Client: How does an antibody grip a mostly helical surface where hydrophobic side chains sit among asparagines and charged groups? My target is a Rhodococcus antibiotic biosynthesis monooxygenase, and my binder is an antibody Fv.

The target sequence is: MKYIRLNGRMTFEPKHFEEVAKICHINAEDARQHPGLLEYSFWANAAKDTIYIHEHYADNDALINHLNNMNSGAVTRLLELVTLGTMECAAEDCPETRAALEAFGSPVNYYTPLARR

The starting design is: VH: EVQLVESGGGLVQPGGSLRLSCAASGFLVRFAYMNWVRQAPGKGLEWVGEIEDKKGGGTTHYAESVKGRFTISRDDSKNSLYLQMNSLKTEDTAVYYCARIGNYYDGTGYSFEKTSPWGQGTTVTVSS VL: DIVMTQTPLSLSVTPGQPASISCKSSQSLVHSNGNTLLNWVLQKPGQSPQRLIYEASNRDSGVPDRFSGSGSGTDFTLKISRVEAEDVGVYYCMQTLELVTFGQGTKLEIK

Predicted starting complex, target first:
């Protein structure tokens, strides 16, 4: 399997936390219908101004399917409320994956396999 | 900040072609229903067409007055919307706006669309 | 197609007085989720259109509370409790239930 892992952060004014959290719940619930999505989780810090995002895909097709089937209203509203940090992508180099992530509009750092147990 | 900027307007002869562009910032057009709306001199607003978001397969719909002559497209990598106008007629003379119009709901009735941005418009004049 | 009909098409108002604009749709604008997809849009002289009201009665951010929208189903009203000089422009109702359709517009002037 050619696993793909994405990690990222979003930052926002704490006054937006309740709405941001609601959108995260909606996105997580909708993603249950996306085949090959192994982890899609959102983690809040104590100050409630930052959310860490952890994503894990079975393969490239799972990532592309997720990106093509996201709840558009939820994502659009989320991006009005937050600043996306650079995404960290750990995957085998795949031009199709790279193109799909770059169309999303956030900076991405790419890392290829080195070692794993 | 959400912003839409149209460009590509100008003077063209009847039967000619013109391509309008709309650059978006502050949101991703792939996640939006994007629209073109026009306004002829001294007239009201007239919807021209829409392109659905990526989840909707980028399906396009057009007003009857432009169907078969106008084509809407989107380039997600450039976060841009386009209107290709062919077989132009004098009645196509107007200011053309791009706009994010449409509502997305989560099935519980929650409205995600809190803003509905419009561009500044670009002028198309069709005359001999 | 959903047809949107506005009345009046022109309105001349003394500053400080109320104004009322009616919009009727050829069919219900209630979405299956219960929301009413009727919007009010203002175009001030020389400017791009801007939305004032969404879902029949919700004001967009920054819209003064002297603007209020009401109605349901097929009959809608935009009210301005006290017209000010900055309110001059053309008001459109706009449905978004099936594609997008505008009313004819109502030109508001100060007399």
């Amino acid at each position: 399997m050619k696993y793909i892992r994405l990690n990222g952060r979003m930052t926002f004014e704490p006054k937006h936390f309740e709405e941001v959290a609601k959108i995260c719940h909606i996105n997580a619930e909708d993603a249950r219908q996306h085949p090959g999505l192994l982890e899609y989780s959102f983690w809040a810090n104590a100050a409630k101004d930052t959310i860490y995002i952890h994503e894990h895909y079975a393969d490239n097709d799972a990532l592309i399917n997720h990106l093509n089937n996201m709840n558009s209203g939820a994502v659009t509203r989320l991006l009005e409320l937050v600043t996306l940090g650079t995404m960290e992508c750990a995957a085998e180099d795949c031009p199709e994956t790279r193109a799909a992530l770059e169309a999303f509009g956030s900076p991405v750092n790419y890392y290829t396999p080195l070692a794993r147990r | 900040e959400v912003q839409l900027v149209e460009s590509g307007g100008g003077l063209v002869q009847p039967g000619g072609s013109l391509r309008l562009s709309c650059a978006a910032s502050g949101f991703l057009v792939r996640f939006a229903y994007m629209n073109w709306v026009r306004q002829a001199p001294g007239k009201g607003l007239e919807w021209v067409g829409e392109i659905e978001d990526k989840k909707g397969g980028g399906t396009t719909h057009y007003a009857e007055s432009v169907k078969g002559r106008f084509t809407i497209s989107r380039d997600d990598s450039k976060n841009s919307l386009y209107l290709q106008m062919n077989s132009l007629k004098t009645e196509d003379t107007a200011v053309y706006y791009c706009a994010r119009i449409g509502n997305y709901y989560d099935g519980t009735g929650y409205s995600f669309e809190k803003t509905s941005p419009w561009g500044q418009g670009t002028t198309v004049t069709v005359s001999s | 197609d959903i047809v949107m009909t506005q009345t009046p098409l022109s309105l001349s108002v003394t500053p400080g007085q109320p104004a009322s604009i009616s919009c009727k749709s050829s069919q219900s604008l209630v979405h299956s989720n219960g929301n009413t997809l009727l919007n009010w849009v203002l175009q001030k002289p020389g400017q791009s259109p801007q939305r004032l009201i969404y879902e029949a009665s919700n004001r967009d951010s920054g819209v003064p509370d002297r603007f209020s929208g009401s109605g349901s189903g097929t009959d809608f009203t935009l009210k301005i409790s006290r017209v000010e000089a900055e309110d001059v422009g053309v008001y459109y109702c706009m449905q978004t239930l099936e594609l997008v359709t505008f009313g004819q517009g109502t030109k508001l002037e100060i007399k």

Consultant: It has to cover the nonpolar patches while finding partners for the polar groups it takes away from water. All structures and binding effects here are computational predictions, with no experimental measurements behind them. Numbering is sequential along each chain; binder residues carry VH or VL, and the others are the target's.

Client: My claim is that tyrosine in place of VH Arg30 makes a better binder than the starting design. Agree or disagree?

Consultant: Disagree; it is predicted to bind far worse. In CDR-H1, VH Arg30 hydrogen-bonds to target Asn68 and the backbone of Leu67. A rigid phenol probably cannot replace that flexible, donor-rich side chain, though the candidate has no reliable bound structure to confirm this.

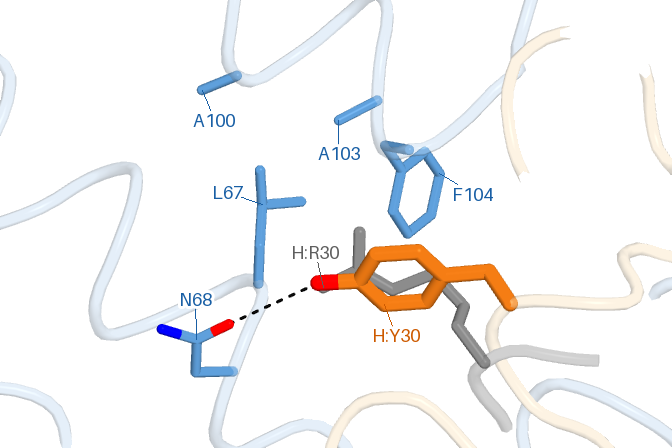
Tyrosine in place of VH Arg30 near target Leu67 and Asn68, with the old side chain gray, the new one orange and target residues blue. Here and below, any dashes link polar atoms that lie close in one sampled model; the text counts only contacts that most of the models share.

Client: Is serine in place of VH Phe31 a gain or a loss for binding, in your view?

Consultant: Seemingly a large loss, as modelled. This CDR-H1 ring nestles against target Met70, Ser72, Val75 and Phe104, while its backbone hydrogen-bonds to Thr76. The candidate's placement is uncertain, but serine is presumably too small and polar for that largely hydrophobic patch.

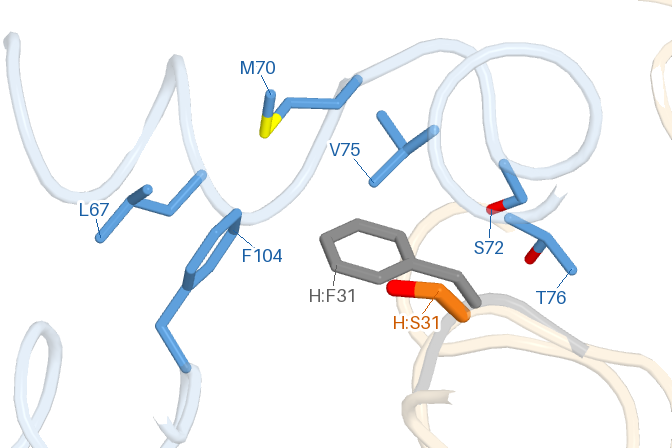
Serine in place of VH Phe31, overlaid on the earlier design's pose, with target Met70, Val75 and Phe104.

Client: Is lysine in place of VH Phe112 worth pursuing for binding?

Consultant: No, it is expected to bind worse. In CDR-H3, VH Phe112 lies against target Ile26, Gly73, Ala74 and Arg77. No dependable arrangement emerges for lysine, but it plausibly gives up broad nonpolar contact and brings a positive charge near the arginine.

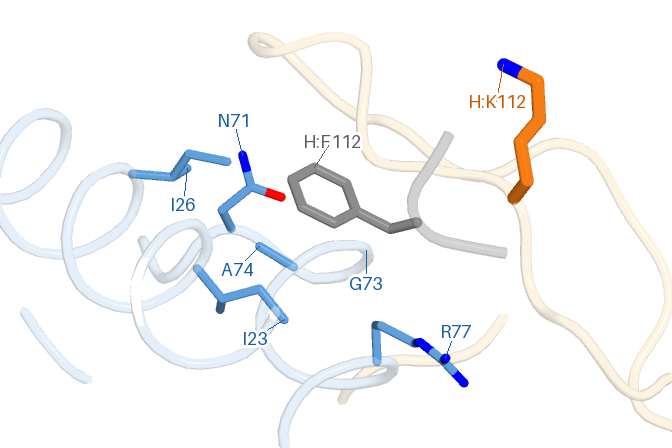
Lysine in place of VH Phe112, with target Ile26, Gly73, Ala74 and Arg77.

Client: Which better describes the candidate with threonine in place of VH Phe31: stronger than the running best, or weaker?

Consultant: A much weaker binder, by prediction. Its contacts cannot be assigned with confidence. Threonine has a methyl group that serine lacks, yet it probably still falls well short of the ring's reach toward target Val75 and Phe104.

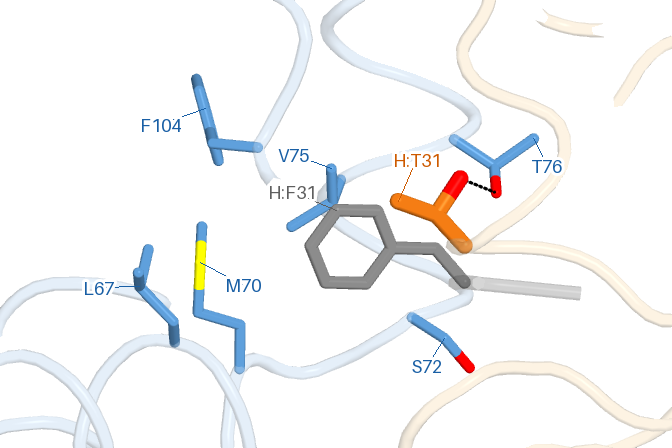
Threonine in place of VH Phe31, with target Met70, Val75 and Phe104.

Client: Suppose I claim that lysine in place of VH Arg30 beats the running best. Do you agree?

Consultant: I disagree; computed binding is far worse. Again there is no trustworthy bound structure. Since lysine keeps the charge, I infer that arginine's flat guanidinium group matters for its shape and its hydrogen bonding around target Leu67 and Asn68.

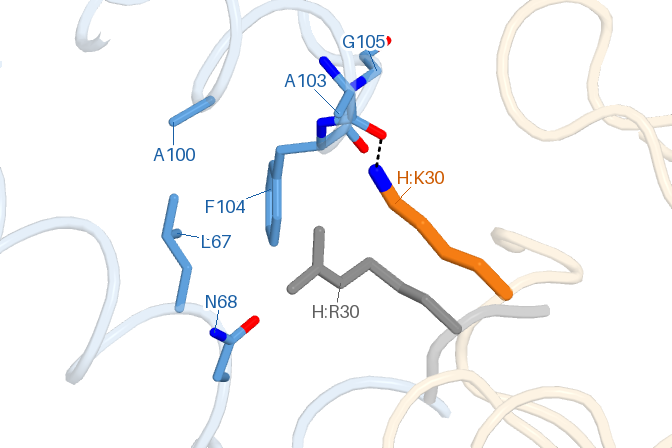
Lysine in place of VH Arg30, with target Leu67, Asn68 and Phe104.

Client: Would you call tyrosine in place of VH Phe31 a gain or a loss?

Consultant: A predicted gain, and it becomes the running best. The ring keeps its contacts with target Met70, Ser72, Val75 and Phe104, and the backbone bond to Thr76 survives. Tyrosine adds a hydrogen bond to the backbone of Leu67, so its hydroxyl appears to satisfy a polar group at the patch's edge. Elsewhere, VH Asp106 slips away from target Ile26.

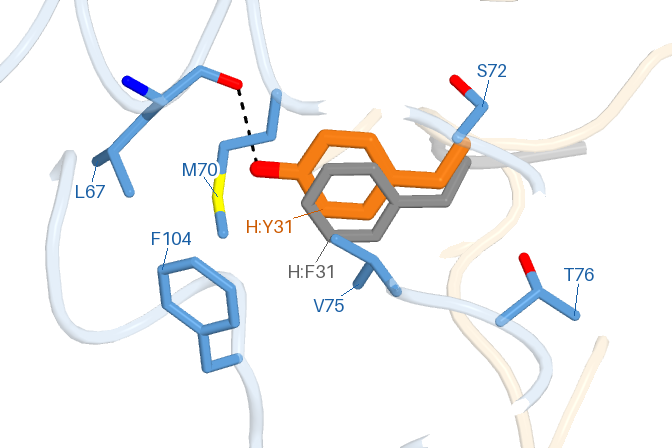
Tyrosine in place of VH Phe31, with target Leu67, Met70, Val75 and Phe104.

Client: Is histidine in place of VH Asp106 worth pursuing?

Consultant: No, it is predicted to bind far worse. In the running best, this CDR-H3 aspartate only grazes target Asn71, and histidine makes no lasting contact. The contacts do not explain so large a loss.

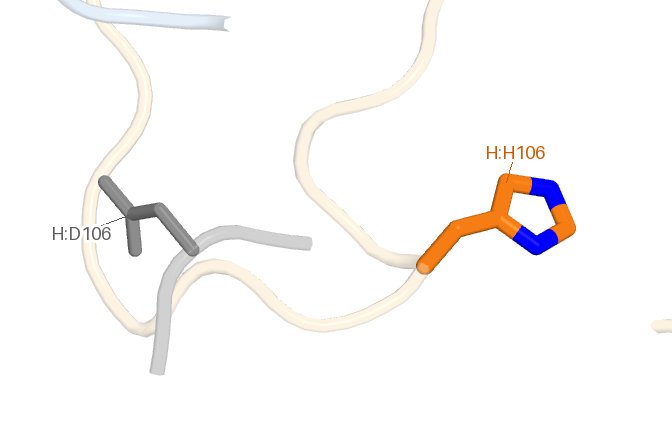
Histidine in place of VH Asp106, with the old binder overlaid on the new pose and no target residue close enough to draw.

Client: Does valine in place of VH Lys54 make a stronger binder or a weaker one?

Consultant: A stronger one, as computed, so it joins VH Tyr31 in the running best. Both side chains rest against target Asn68 from CDR-H2. The new contacts arise elsewhere: VH Val2 meets target Glu80, VH Arg100 meets Thr76, and the backbone of VH Tyr105 hydrogen-bonds to Asn71. A compact, uncharged side chain may let the loops settle more closely.

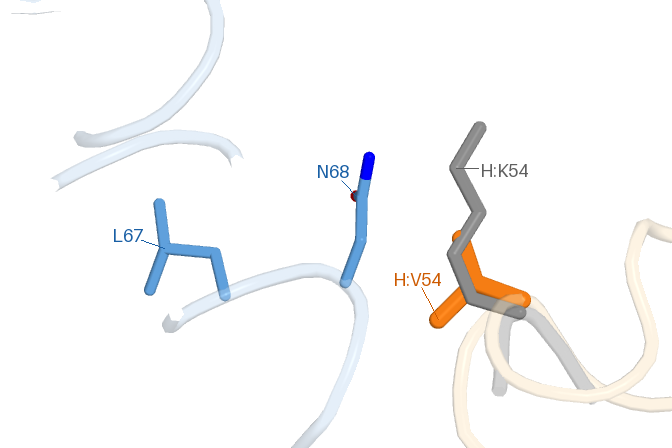
Valine in place of VH Lys54, with target Leu67 and Asn68.

Client: Glycine in place of VH Leu28 improves on the running best: agree or disagree?

Consultant: Disagree; modelled binding is far worse. This CDR-H1 leucine covers target Leu79 and Phe104, whereas glycine scarcely reaches Leu79. VH Asp106 trades target Ile26 for a hydrogen bond to Asn71, while VH Lys55 loses Asn69 and VH Tyr105 loses Asn71. Lost hydrophobic cover and a looser loop are both plausible causes.

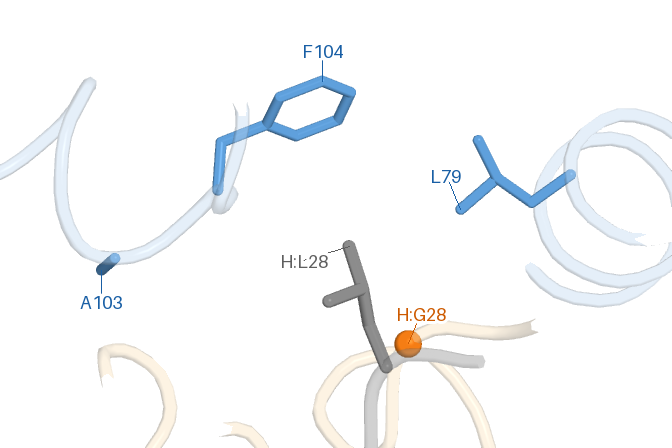
Glycine in place of VH Leu28, with target Leu79, Ala103 and Phe104.

Client: In your view, is phenylalanine in place of VH Tyr31 a gain or a loss?

Consultant: A large predicted loss. This reversal preserves the ring contacts and the backbone bond to target Thr76, but removes the hydrogen bond to Leu67. VH Arg100 also leaves Thr76. Because the side chains differ only by a hydroxyl, the comparison supports that group's value with VH Val54 present too.

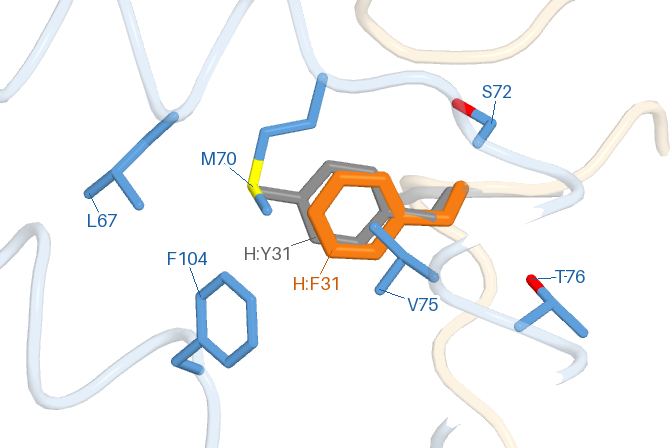
Phenylalanine in place of VH Tyr31, with target Leu67, Val75, Thr76 and Phe104.

Client: Is tyrosine in place of VH Asp53 a mutation to pursue?

Consultant: No, it is expected to bind far worse. The CDR-H2 aspartate both touches target Ser72 and hydrogen-bonds to it. Tyrosine keeps the contact without the bond, and VH Tyr105 loses its backbone bond to target Asn71. A short carboxylate seems better placed to accept the serine's hydrogen.

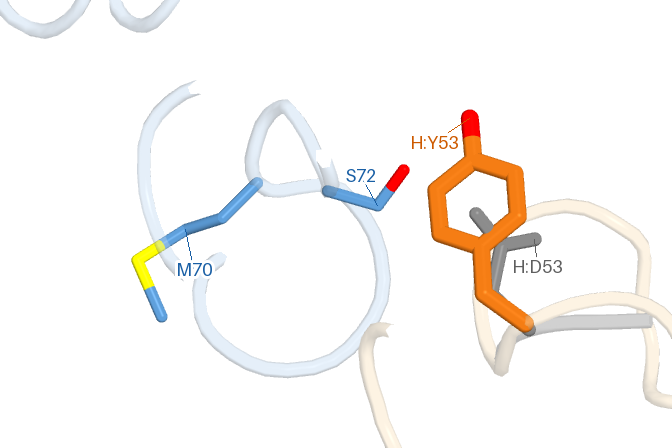
Tyrosine in place of VH Asp53, with target Met70 and Ser72.

Client: With histidine in place of VH Tyr31, is the candidate stronger or weaker than the running best?

Consultant: Much weaker, by prediction. How it would sit on the target is unclear. Its smaller, more polar ring probably neither covers target Val75 and Phe104 as well nor reaches the Leu67 backbone, so aromatic character alone appears insufficient.

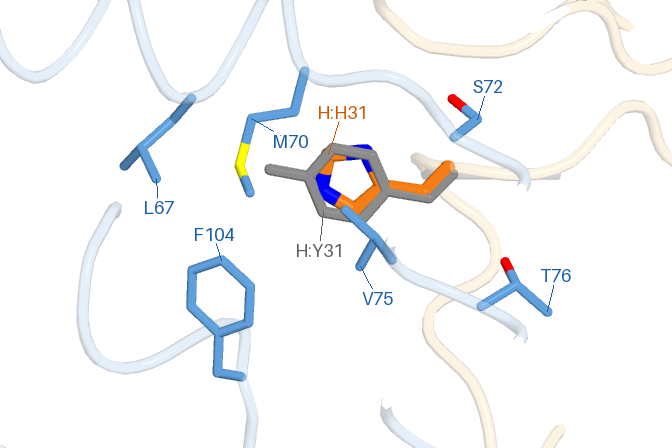
Histidine in place of VH Tyr31, overlaid on the earlier design's pose, with target Leu67, Val75 and Phe104.

Client: I claim that valine in place of VH Ala32 makes a better binder. Agree or disagree?

Consultant: Disagree; it is computed to bind far worse. The CDR-H1 alanine has no persistent target contact, and valine gains one with Thr76. However, the backbone bond of VH Tyr31 switches from Thr76 to Ser72, VH Asp53 loses its packing against Ser72, and VH Tyr105 loses its bond to Asn71. The added bulk may push its neighbours out of position.

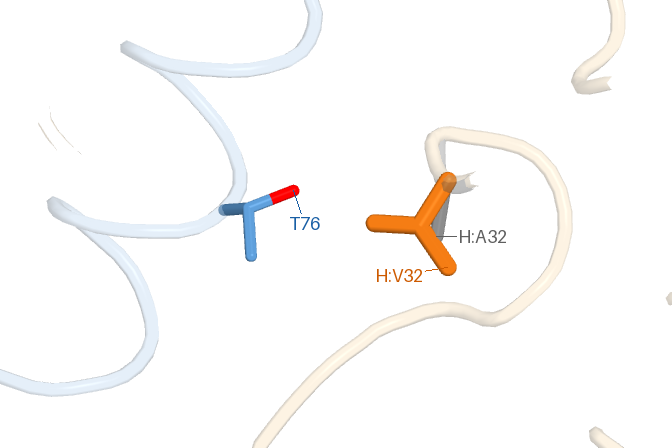
Valine in place of VH Ala32, with target Thr76.

Client: Would you judge leucine in place of VH Lys114 a gain or a loss?

Consultant: Seemingly a gain in the predictions, and it is carried into the running best. The CDR-H3 lysine lies against target Arg77, a like charge. Leucine touches both Arg77 and Thr76, plausibly easing repulsion while adding nonpolar contact. VH Tyr110 gains target Ile26, and VH Glu113 forms a backbone hydrogen bond to Arg77. There are apparent costs: VH Glu113 approaches the similarly charged Glu19, VH Val2 leaves Glu80, and VH Arg100 leaves Thr76.

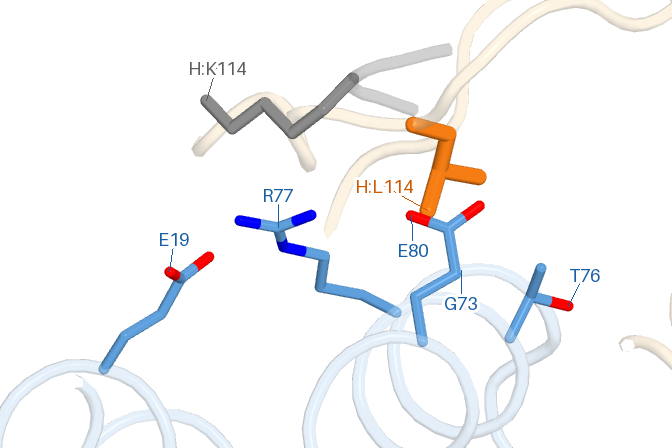
Leucine in place of VH Lys114, with target Glu19, Thr76, Arg77 and Glu80.

Client: Is glycine in place of VH Arg100 worth pursuing for binding?

Consultant: No, predicted binding is worse. The CDR-H3 arginine forms a salt bridge with target Glu80, and glycine holds no stable contact. VH Thr115 gains a backbone bond to Glu80, but VH Tyr105 and VH Phe112 lose Asn71, and VH Asp106 loses Ile26. The new bond apparently cannot make up for the missing charge pair and these other losses.

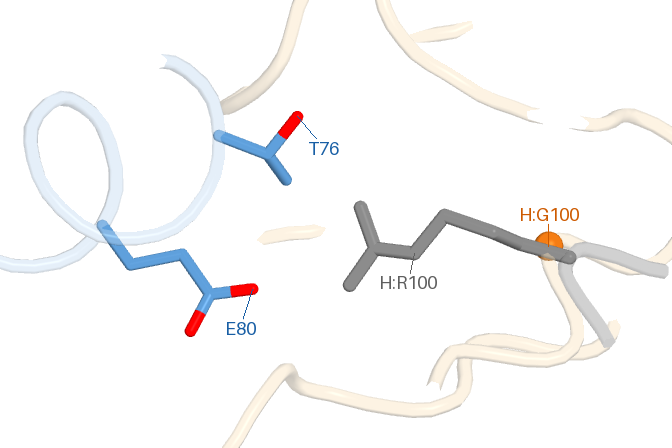
Glycine in place of VH Arg100, with target Thr76 and Glu80.

Client: Which describes glutamate in place of VH Tyr110: a stronger binder or a weaker one?

Consultant: Neither; it is modelled to bind about equally, so the running best keeps tyrosine. The CDR-H3 ring leans on target Lys22 and Ile26, whereas glutamate forms a salt bridge with Lys22. VH Thr115 gains packing and a backbone bond with target Glu80, while VH Asp106 loses Ile26. The gains and losses may roughly cancel.

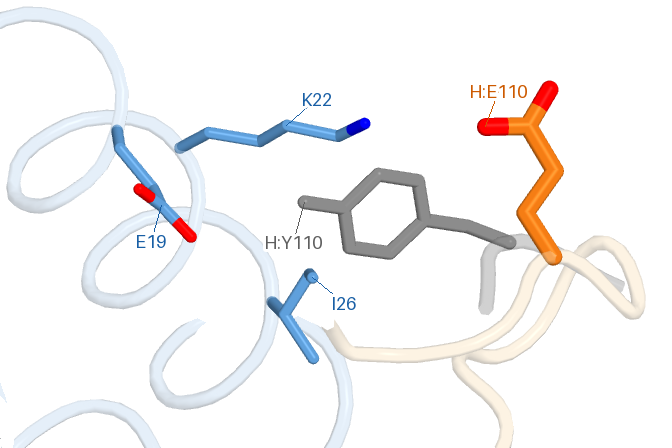
Glutamate in place of VH Tyr110, with target Glu19, Lys22 and Ile26.

Client: Which design is best overall?

Consultant: The one with tyrosine in place of VH Phe31, valine in place of VH Lys54 and leucine in place of VH Lys114. It is predicted to bind far better than the start, with a confidently modelled interface formed by VH.

Its sequence is: VH: EVQLVESGGGLVQPGGSLRLSCAASGFLVRYAYMNWVRQAPGKGLEWVGEIEDVKGGGTTHYAESVKGRFTISRDDSKNSLYLQMNSLKTEDTAVYYCARIGNYYDGTGYSFELTSPWGQGTTVTVSS VL: DIVMTQTPLSLSVTPGQPASISCKSSQSLVHSNGNTLLNWVLQKPGQSPQRLIYEASNRDSGVPDRFSGSGSGTDFTLKISRVEAEDVGVYYCMQTLELVTFGQGTKLEIK

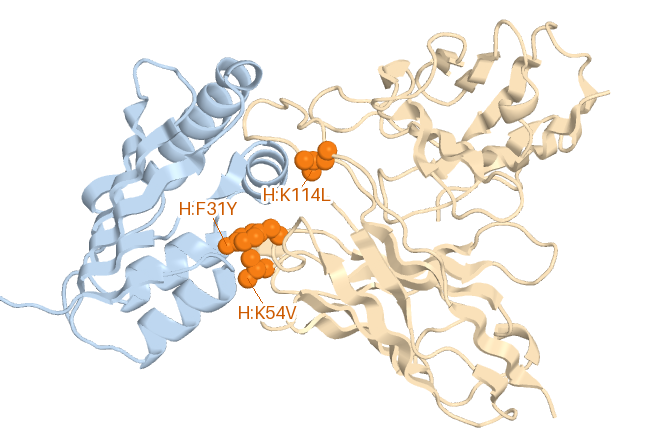
The whole final complex, with the target pale blue, the binder pale orange and side chains that differ from the start as orange spheres.

Client: What does this target want from a binder?

Consultant: The predictions favor hydrophobic cover with well-placed polar partners. In CDR-H1, that means VH Leu28 over target Leu79 and Phe104, VH Arg30 bonding to Asn68, and VH Tyr31 covering Val75 and Phe104 while reaching the Leu67 backbone. In CDR-H2, they favor a short acceptor, VH Asp53, at target Ser72 and the compact VH Val54 at Asn68. In CDR-H3, they favor positive VH Arg100 opposite target Glu80, with nonpolar VH Phe112 and VH Leu114 beside Arg77. VH position 110 accepts either tyrosine or glutamate near target Lys22.

They argue against small or more polar replacements for the ring at VH position 31, lysine or tyrosine at VH position 30, lysine near target Arg77, and glycine at VH positions 28 and 100. They also disfavor valine for VH Ala32, tyrosine for VH Asp53 and histidine for VH Asp106, so even a residue with little target contact may not be free to change.